The target, peptidase S1 from Desertifilum (possibly a single domain of it): MIQQLWSKSVLAIAIATLSTTPLLAQTANFEGLSLATGFRRASASGNTGGSVSLSTIANTDRYNNFCIGYGGTNPDHIIELQNNFPSLRFRVNTPNEATLVIQGPDGMRCVTSTTMNPNTVLEDTNWPSGSYRVWVGSKDAGDRFRYNLVVQER

The starting binder, a nanobody: QVQLVETGGGLVQAGGSLRLSCVASGGTFSIALMGWFRQAPGKERDFVAGIDIERGTTYYQDSVKGRFTISRDNAKNTVYLQMNSLKPEDTAVYYCKANVGSSSVTYYQDNVWGRGTLVTVSS

Backbone model:
């Protein structure tokens, strides 16, 4: 009886491949990164193209920078930091104007491109280990363009 | 160095209106975003409204949508906050803030704040 139930429970646990996928709560539109001390430089490619205001994630970041731009409801990338990092630099490599919204264990970090920061560079200190949800936004809703998100150890 | 000066605060009856002005000076070509924050007694400083200086795109805290309007006059390096249908809970010191976007390596230093202007809404 139990072996028959375990046999059918194995079939139900094959359903568990659908129900034990906790990554669905952290679904990203594009490839993620897993970074450990000494990685130096990593990158992930993506595209903009959503119409949801990223200000709905947060109006401002931990330094009261505005969180702006347009994207989707899902993060574009999930970046796992395997350890604390003293300093990291993010850059959105594209000829287009972009925004960057990062939700991490210690709150929000937000930056937008400007004439003086055309590559949407964000460099900050004290990055705790954990999961970082990253949105790369466009400044106009629905604008579609390619980018390469570059992360550097600093 | 960018400096911000707020004017237009004061005492107003509930249901009334005020217009705040924030004049920017000193290196203003580096300003990417401007906006308003407010701080009520005993509370943290809260976002109110923001504007992209180049595009004119506006952003609002939900509690002020439909009542407050942010606008800009780039020729005067000035941002306005038109506050209509004022309520006692709008009572706060209102701070102008600019994001200068000039630092590609130390982004947390991109914020410039004004001294604030007091808005009191009486019932």
């Amino acid at each position: 009886m139990i072996q028959q139930l375990w046999s059918k429970s194995v079939l139900a646990i094959a359903i568990a491949t659908l129900s034990t996928t906790p990554l669905l709560a952290q679904t990203a539109n594009f490839e993620g990164l897993s970074l450990a001390t000494g990685f130096r430089r990593a990158s992930a490619s993506g595209n903009t193209g959503g119409s949801v205001s990223l200000s709905t994630i947060a109006n401002t970041d931990r330094y009261n920078n505005f969180c702006i731009g347009y994207g989707g409801t899902n993060p574009d990338h999930i970046i796992e930091l395997q350890n604390n990092f003293p300093s990291l630099r993010f850059r959105v490599n594209t000829p287009n104007e972009a925004t960057l919204v990062i939700q991490g264990p210690d709150g929000m970090r937000c930056v937008t491109s400007t004439t003086m920061n055309p590559n949407t560079v964000l460099e900050d200190t004290n990055w705790p280990s954990g999961s970082y949800r990253v949105w790369v936004g466009s400044k106009d809703a629905g604008d579609r363009f390619r980018y390469n998100l570059v992360v550097q150890e600093r | 160095q960018v400096q911000l000066v707020e004017t237009g605060g004061g005492l107003v009856q509930a249901g009334g209106s005020l217009r705040l002005s924030c004049v920017a000076s000193g290196g203003t070509f580096s300003i990417a975003l401007m906006g308003w924050f407010r701080q009520a007694p005993g509370k943290e400083r809260d976002f109110v409204a923001g504007i992209d200086i180049e595009r004119g795109t506006t952003y609002y805290q939900d509690s002020v949508k439909g009542r407050f309007t942010i606008s800009r006059d780039n020729a005067k390096n000035t941002v306005y906050l038109q506050m209509n249908s004022l309520k006692p809970e709008d009572t706060a010191v209102y701070y102008c803030k600019a994001n200068v976007g000039s630092s590609s390596v130390t982004y947390y230093q991109d914020n410039v704040w004004g001294r604030g202007t007091l808005v009191t809404v009486s019932s």

The site was mostly loops and strands. A target stretch from N59 to Y70, including F66 and I68, met the nanobody's framework and all three CDRs. Target E97, K139 and D140 faced CDR2, while R109 to M116 and L122 to D124 lay near CDR1 and CDR3. Numbering is sequential along each chain, with no antibody scheme applied.

All structures and effects here were computed, and none was measured. Each round made substitutions in the parent, the best binder so far.

Round 1 made L33W/G50S/Y107F. In CDR1, L33 had packed on target F66 and I68, and G50 in CDR2 had grazed F66. Y107 in CDR3 had hydrogen-bonded to target D61 and lain against Y63, N65, R109, L122 and D124. Predicted binding was far weaker. No reliable pose emerged, though tryptophan may have crowded the leucine's space.

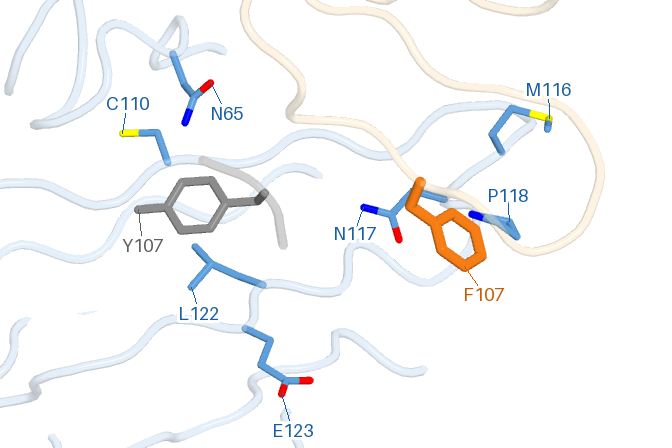
Y107F overlaid on the parent's pose near target N65, L122 and E123, with the old side chain gray, the new one orange and target residues blue. Each close-up shows one of several predicted models, with close polar atoms joined by dashes; the discussion ignores those that don't recur across predictions.

Round 2 tried L33K/G101Y/Y107I, revisiting positions 33 and 107 and adding G101, a CDR3 residue that had brushed target T114 and M116. The calculation strongly disfavored it. The complex could not be modelled with confidence; one plausible cost was placing a charge against nonpolar F66 and I68.

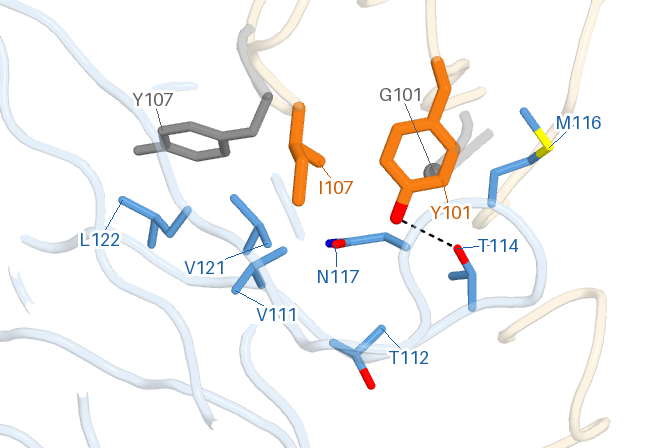
Y107I and G101Y with target T114, M116, V121 and L122.

In round 3, G50L/D52Q/Y107I paired the same tyrosine replacement with changes to two CDR2 residues that had lightly touched target F66 and I68, respectively. This was computed to be highly unfavorable. With no dependable pose, crowding at position 50 remained only a guess.

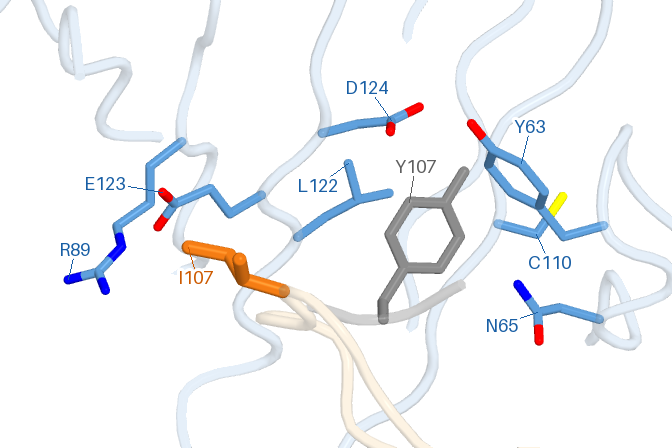
Y107I superimposed on the parent's pose, near target Y63, N65, L122 and D124.

Round 4 tested R55Y/S104Y. Binder R55 in CDR2 had formed salt bridges with target E97 and D140 and rested against K139, despite their like charges. S104 in CDR3 had no steady contact. The pair was predicted to impair binding severely. The pose was uncertain, but tyrosine cannot form salt bridges, making position 55 the likelier cause.

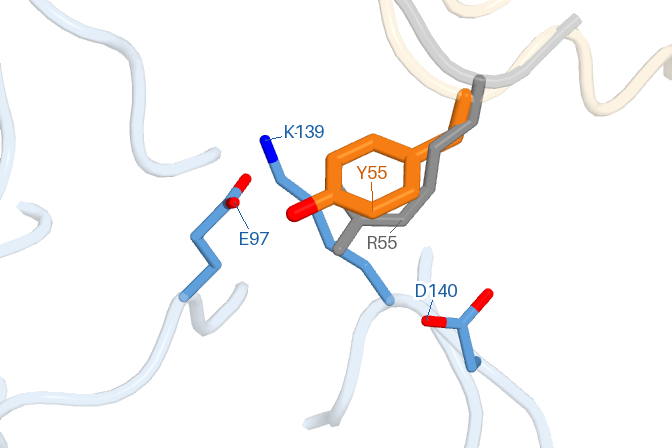
R55Y laid onto the parent's pose beside target E97, K139 and D140.

Round 5 combined G35L/E54D/R55Q. Besides the arginine, it replaced G35 in CDR1, which had skimmed target F66, and E54 in CDR2, which had sat near the like-charged target E97. Predicted binding was again much weaker. No trustworthy pose was found. Neutral glutamine probably could not stand in for arginine, although the other substitutions may have contributed.

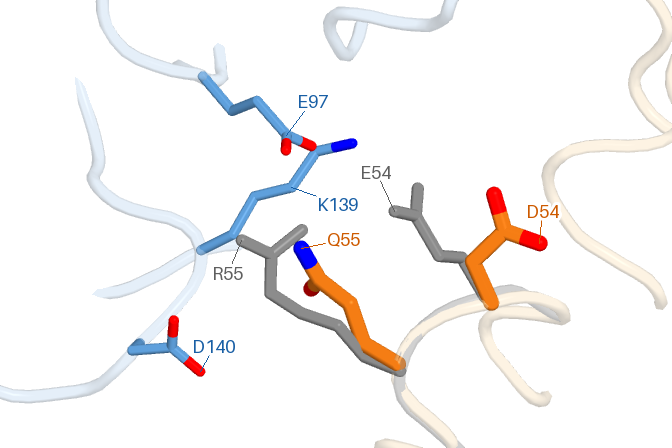
R55Q and E54D overlaid on the parent's pose near target E97, K139 and D140.

Round 6, L33Y/G50E/Y107F, returned to the two residues beside target F66 and the tyrosine bonded to D61. It was predicted to be very harmful. The binder could not be placed reliably. Extra bulk beside F66, now with a charge, was a possible reason.

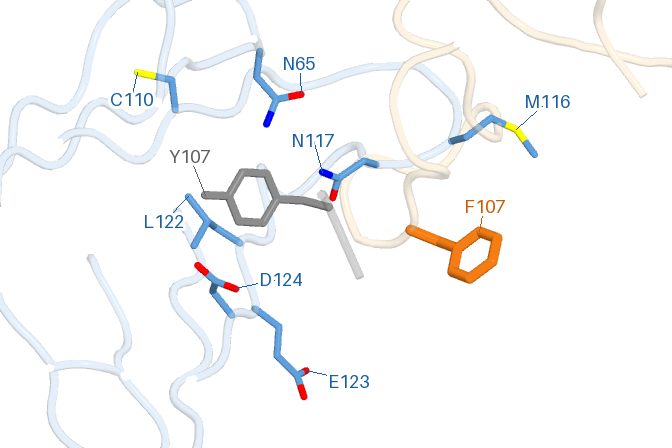
Y107F on the parent's pose, with target N65, L122, E123 and D124.

Round 7 introduced M34V/K97Y/G101W. M34 in CDR1 had barely reached target F66, and G101 had been close to T114 and M116. Binder K97 in CDR3 had packed on F66 and hydrogen-bonded to the target N64 backbone. The result was computed to be strongly unfavorable. Y97 kept those contacts and W101 packed on M116, but the pose shifted. Despite new contacts with target N59 and T112, A32 left T114, L33 left I68 and F37 left N64. The two large rings may have levered the binder out of position.

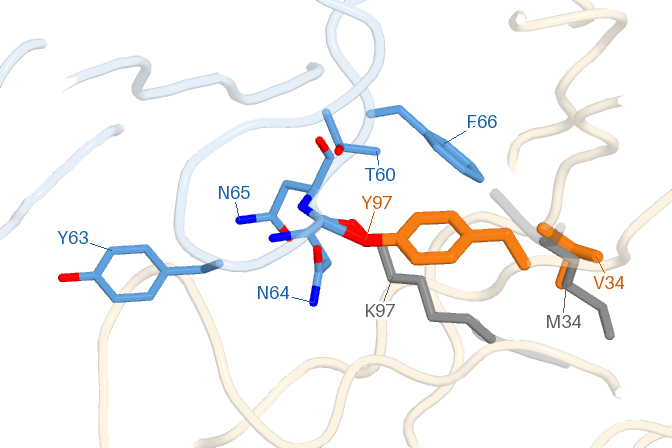
K97Y and M34V with target Y63, N64, N65 and F66.

Round 8 brought Y59R/S104G. Binder Y59 in CDR2 had packed on target S55 and I68, whereas S104 had no lasting partner. The calculation disfavored this by a wide margin. R59 only grazed the surface, while binder K97 lost its packing on F66 and Y107 its packing on D124. A flat ring probably suited this uncharged patch better than a flexible cation.

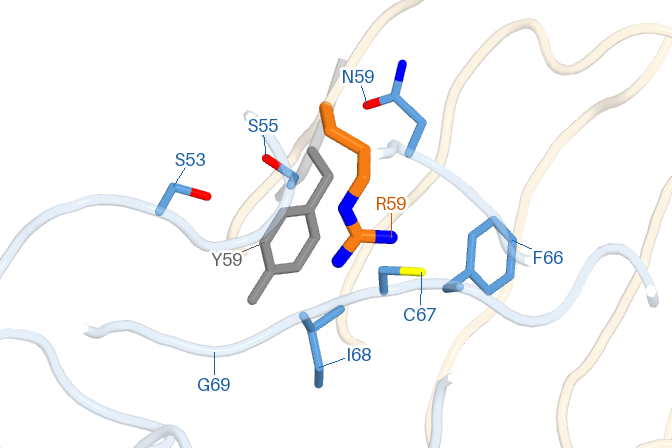
Y59R near target S55, N59, F66 and I68.

In round 9 came A32E/M34T/G101A. A32 in CDR1 had packed on target T114; the other two had made only glancing contacts. Predicted binding was weaker. E32 kept T114 and added hydrogen bonds to T115, and A101 packed on M116, but binder K97 lost its packing on F66. The new bonds may not have repaid the cost of stripping water from glutamate, or T34 may have unsettled the nanobody's core.

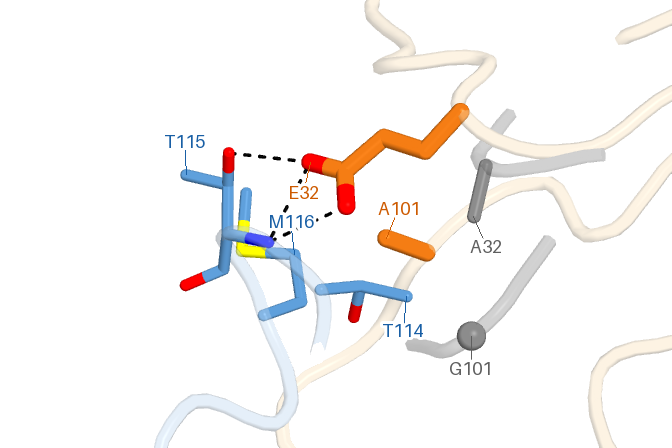
A32E and G101A with target T114, T115 and M116.

Round 10 applied M34E/R55E/N111K. M34 had bordered target F66, R55 had bridged to E97 and D140, and N111 in CDR3 had hydrogen-bonded to N65 and the Y63 backbone. The set was predicted to impair binding greatly. No convincing pose resulted. Reversing the charge opposite two acidic residues was a likely contributor.

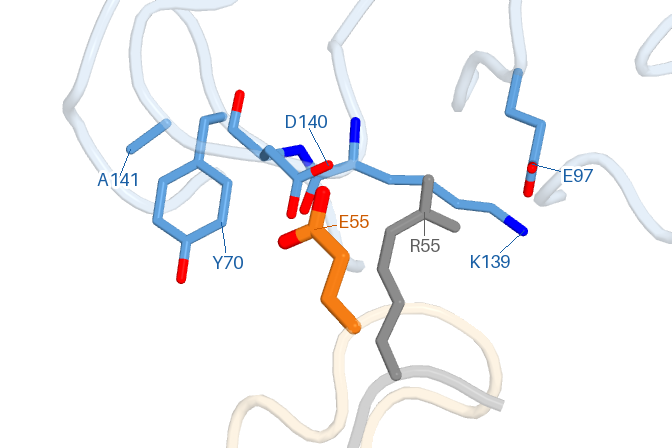
R55E placed on the parent's pose near target E97, K139 and D140.

Round 11 made A32Y/G101P/Y107M, replacing the alanine on target T114, the glycine near M116 and the tyrosine bonded to D61. The calculation favored it, and it became the parent. Y32 packed on target T112 and T114, and P101 on T114 and M116. M107 merely brushed E123, but binder V105 now packed on V121 and formed a backbone-to-backbone hydrogen bond with E123. Binder E54 also moved away from target E97. Proline may have stiffened CDR3 in a useful shape, though no substitution could be credited alone.

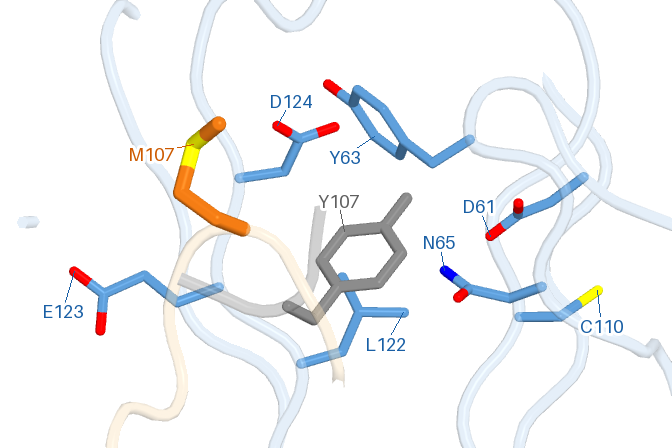
Y107M among target D61, Y63, N65, L122 and E123.

Round 12 tested G50W/Y59I/V105D on this parent. G50 had grazed target F66, Y59 had covered S55 and I68, and V105 in CDR3 had held V121 and E123. Predicted binding was far weaker. W50 packed on F66 and I68, D105 formed a salt bridge with target R89, and binder Y108 gained hydrogen bonds. However, position 59 lost I68, position 105 lost both former partners, and E54 again approached target E97. The additions apparently did not make up for these changes.

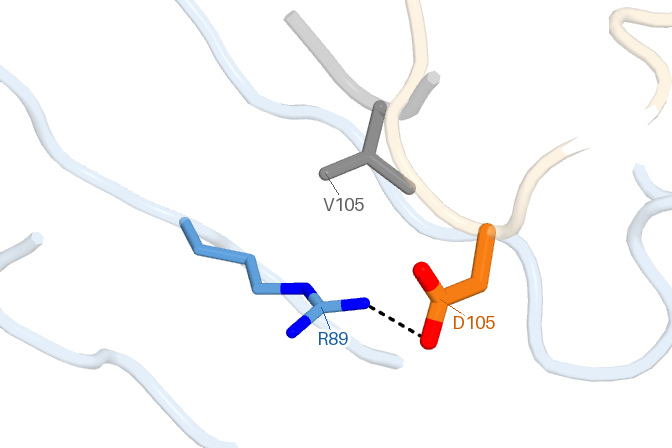
V105D with target R89, the parent laid onto the variant's pose.

Round 13 tried I53L/S102T/S103P. I53 in CDR2 had no steady contact, and both CDR3 serines had lightly touched target M116. These substitutions were predicted to improve binding and were carried forward. Their contacts stayed the same, and E54 even came near target E97 again, so the contacts did not explain the gain. A second proline may have restrained the loop further.

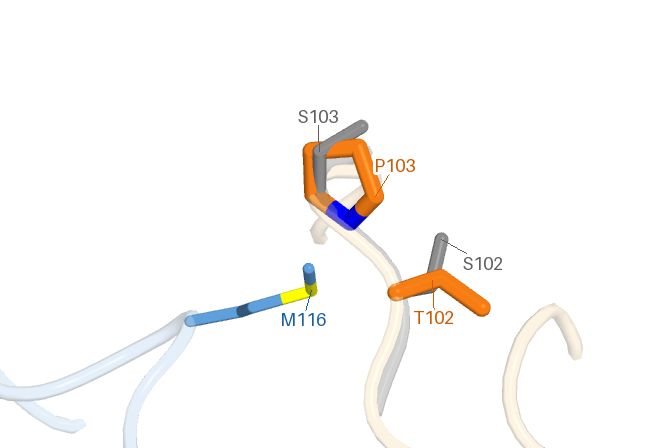
S103P and S102T beside target M116.

In round 14, T57V/T106S altered a CDR2 threonine that had skimmed target Y70 and a CDR3 threonine that had skimmed E123. The pair was computed to be favorable and gave the next parent. V57 still only grazed Y70, and S106 had no steady contact, leaving the reason unclear.

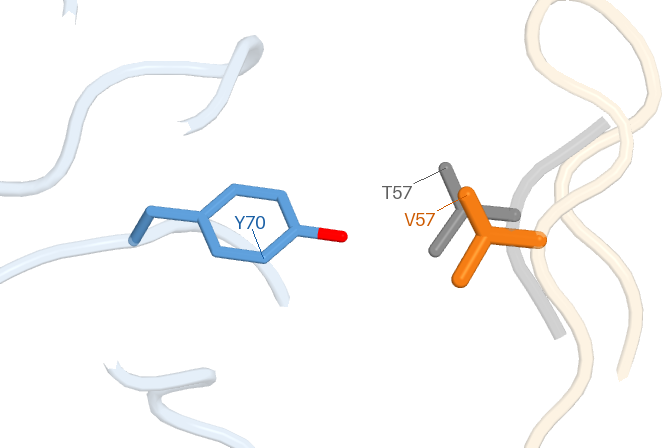
T57V next to target Y70.

Round 15 made G35L/N99H/V105P. G35 and the CDR3 residue N99 had both been at the edge of target F66, and V105 had packed on V121 and E123. The combination was predicted to be very harmful. L35 packed on F66, H99 on N65, and P105 kept the valine's partners. Yet the pose shifted, taking binder L33 and Y59 off I68 and F37 off F66. Added bulk near F66 probably displaced the established packing.

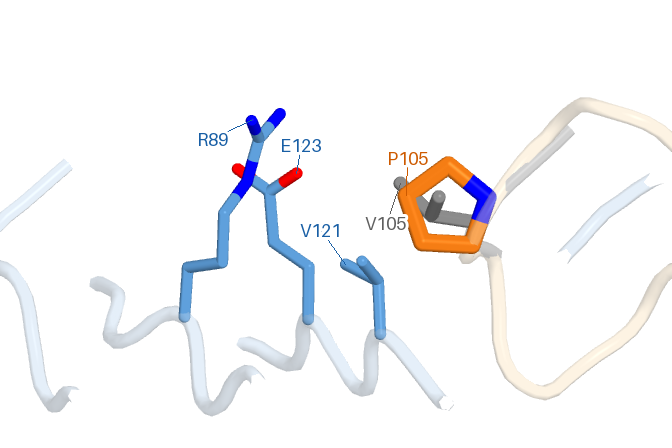
V105P with target R89, V121 and E123.

The best design came from round 14 and carried A32Y/I53L/T57V/G101P/S102T/S103P/T106S/Y107M. Its predicted binding was far stronger than the starting binder's, and its interface was modelled with confidence.

Its sequence: QVQLVETGGGLVQAGGSLRLSCVASGGTFSIYLMGWFRQAPGKERDFVAGIDLERGVTYYQDSVKGRFTISRDNAKNTVYLQMNSLKPEDTAVYYCKANVPTPSVSMYQDNVWGRGTLVTVSS

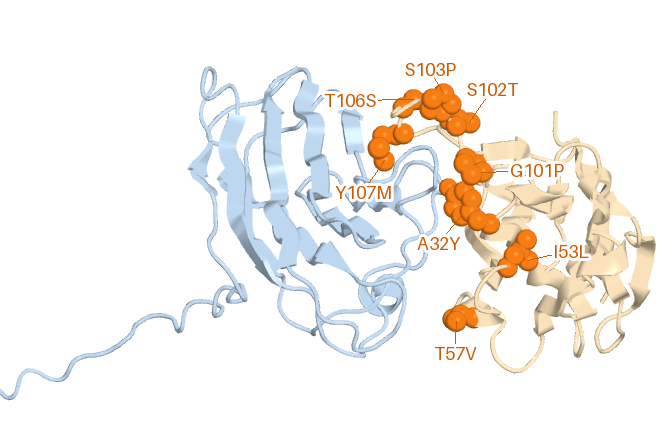
The final complex, with the target pale blue, the binder pale orange and side chains that differ from the start as orange spheres.

The predictions favored keeping the packing around target F66 and I68, supplied by binder L33, Y59 and framework F37 and F47. They also favored arginine at binder 55, facing target E97 and D140. Binder K97 and N111 provided hydrogen bonds to target N64 and N65, while Y108 and W113 packed on Y63 and N64.

Gains came with an aromatic ring at binder 32 against target T112 and T114, and with prolines at 101 and 103 near M116. Nonpolar side chains suited the neighboring target strands: V105 lay on V121 and E123, and in the final model M107 packed on Y63, R109 and L122 to D124 and made a backbone hydrogen bond to N65.

The calculation disfavored every variant that enlarged G35 or G50, replaced L33, M34, R55, Y59 or V105, or put an aromatic ring at 101. Because substitutions always came in groups, these are cautions about each position and not proof. Overall, the predictions favored leaving the fit around F66 undisturbed and refining the loops at its edge.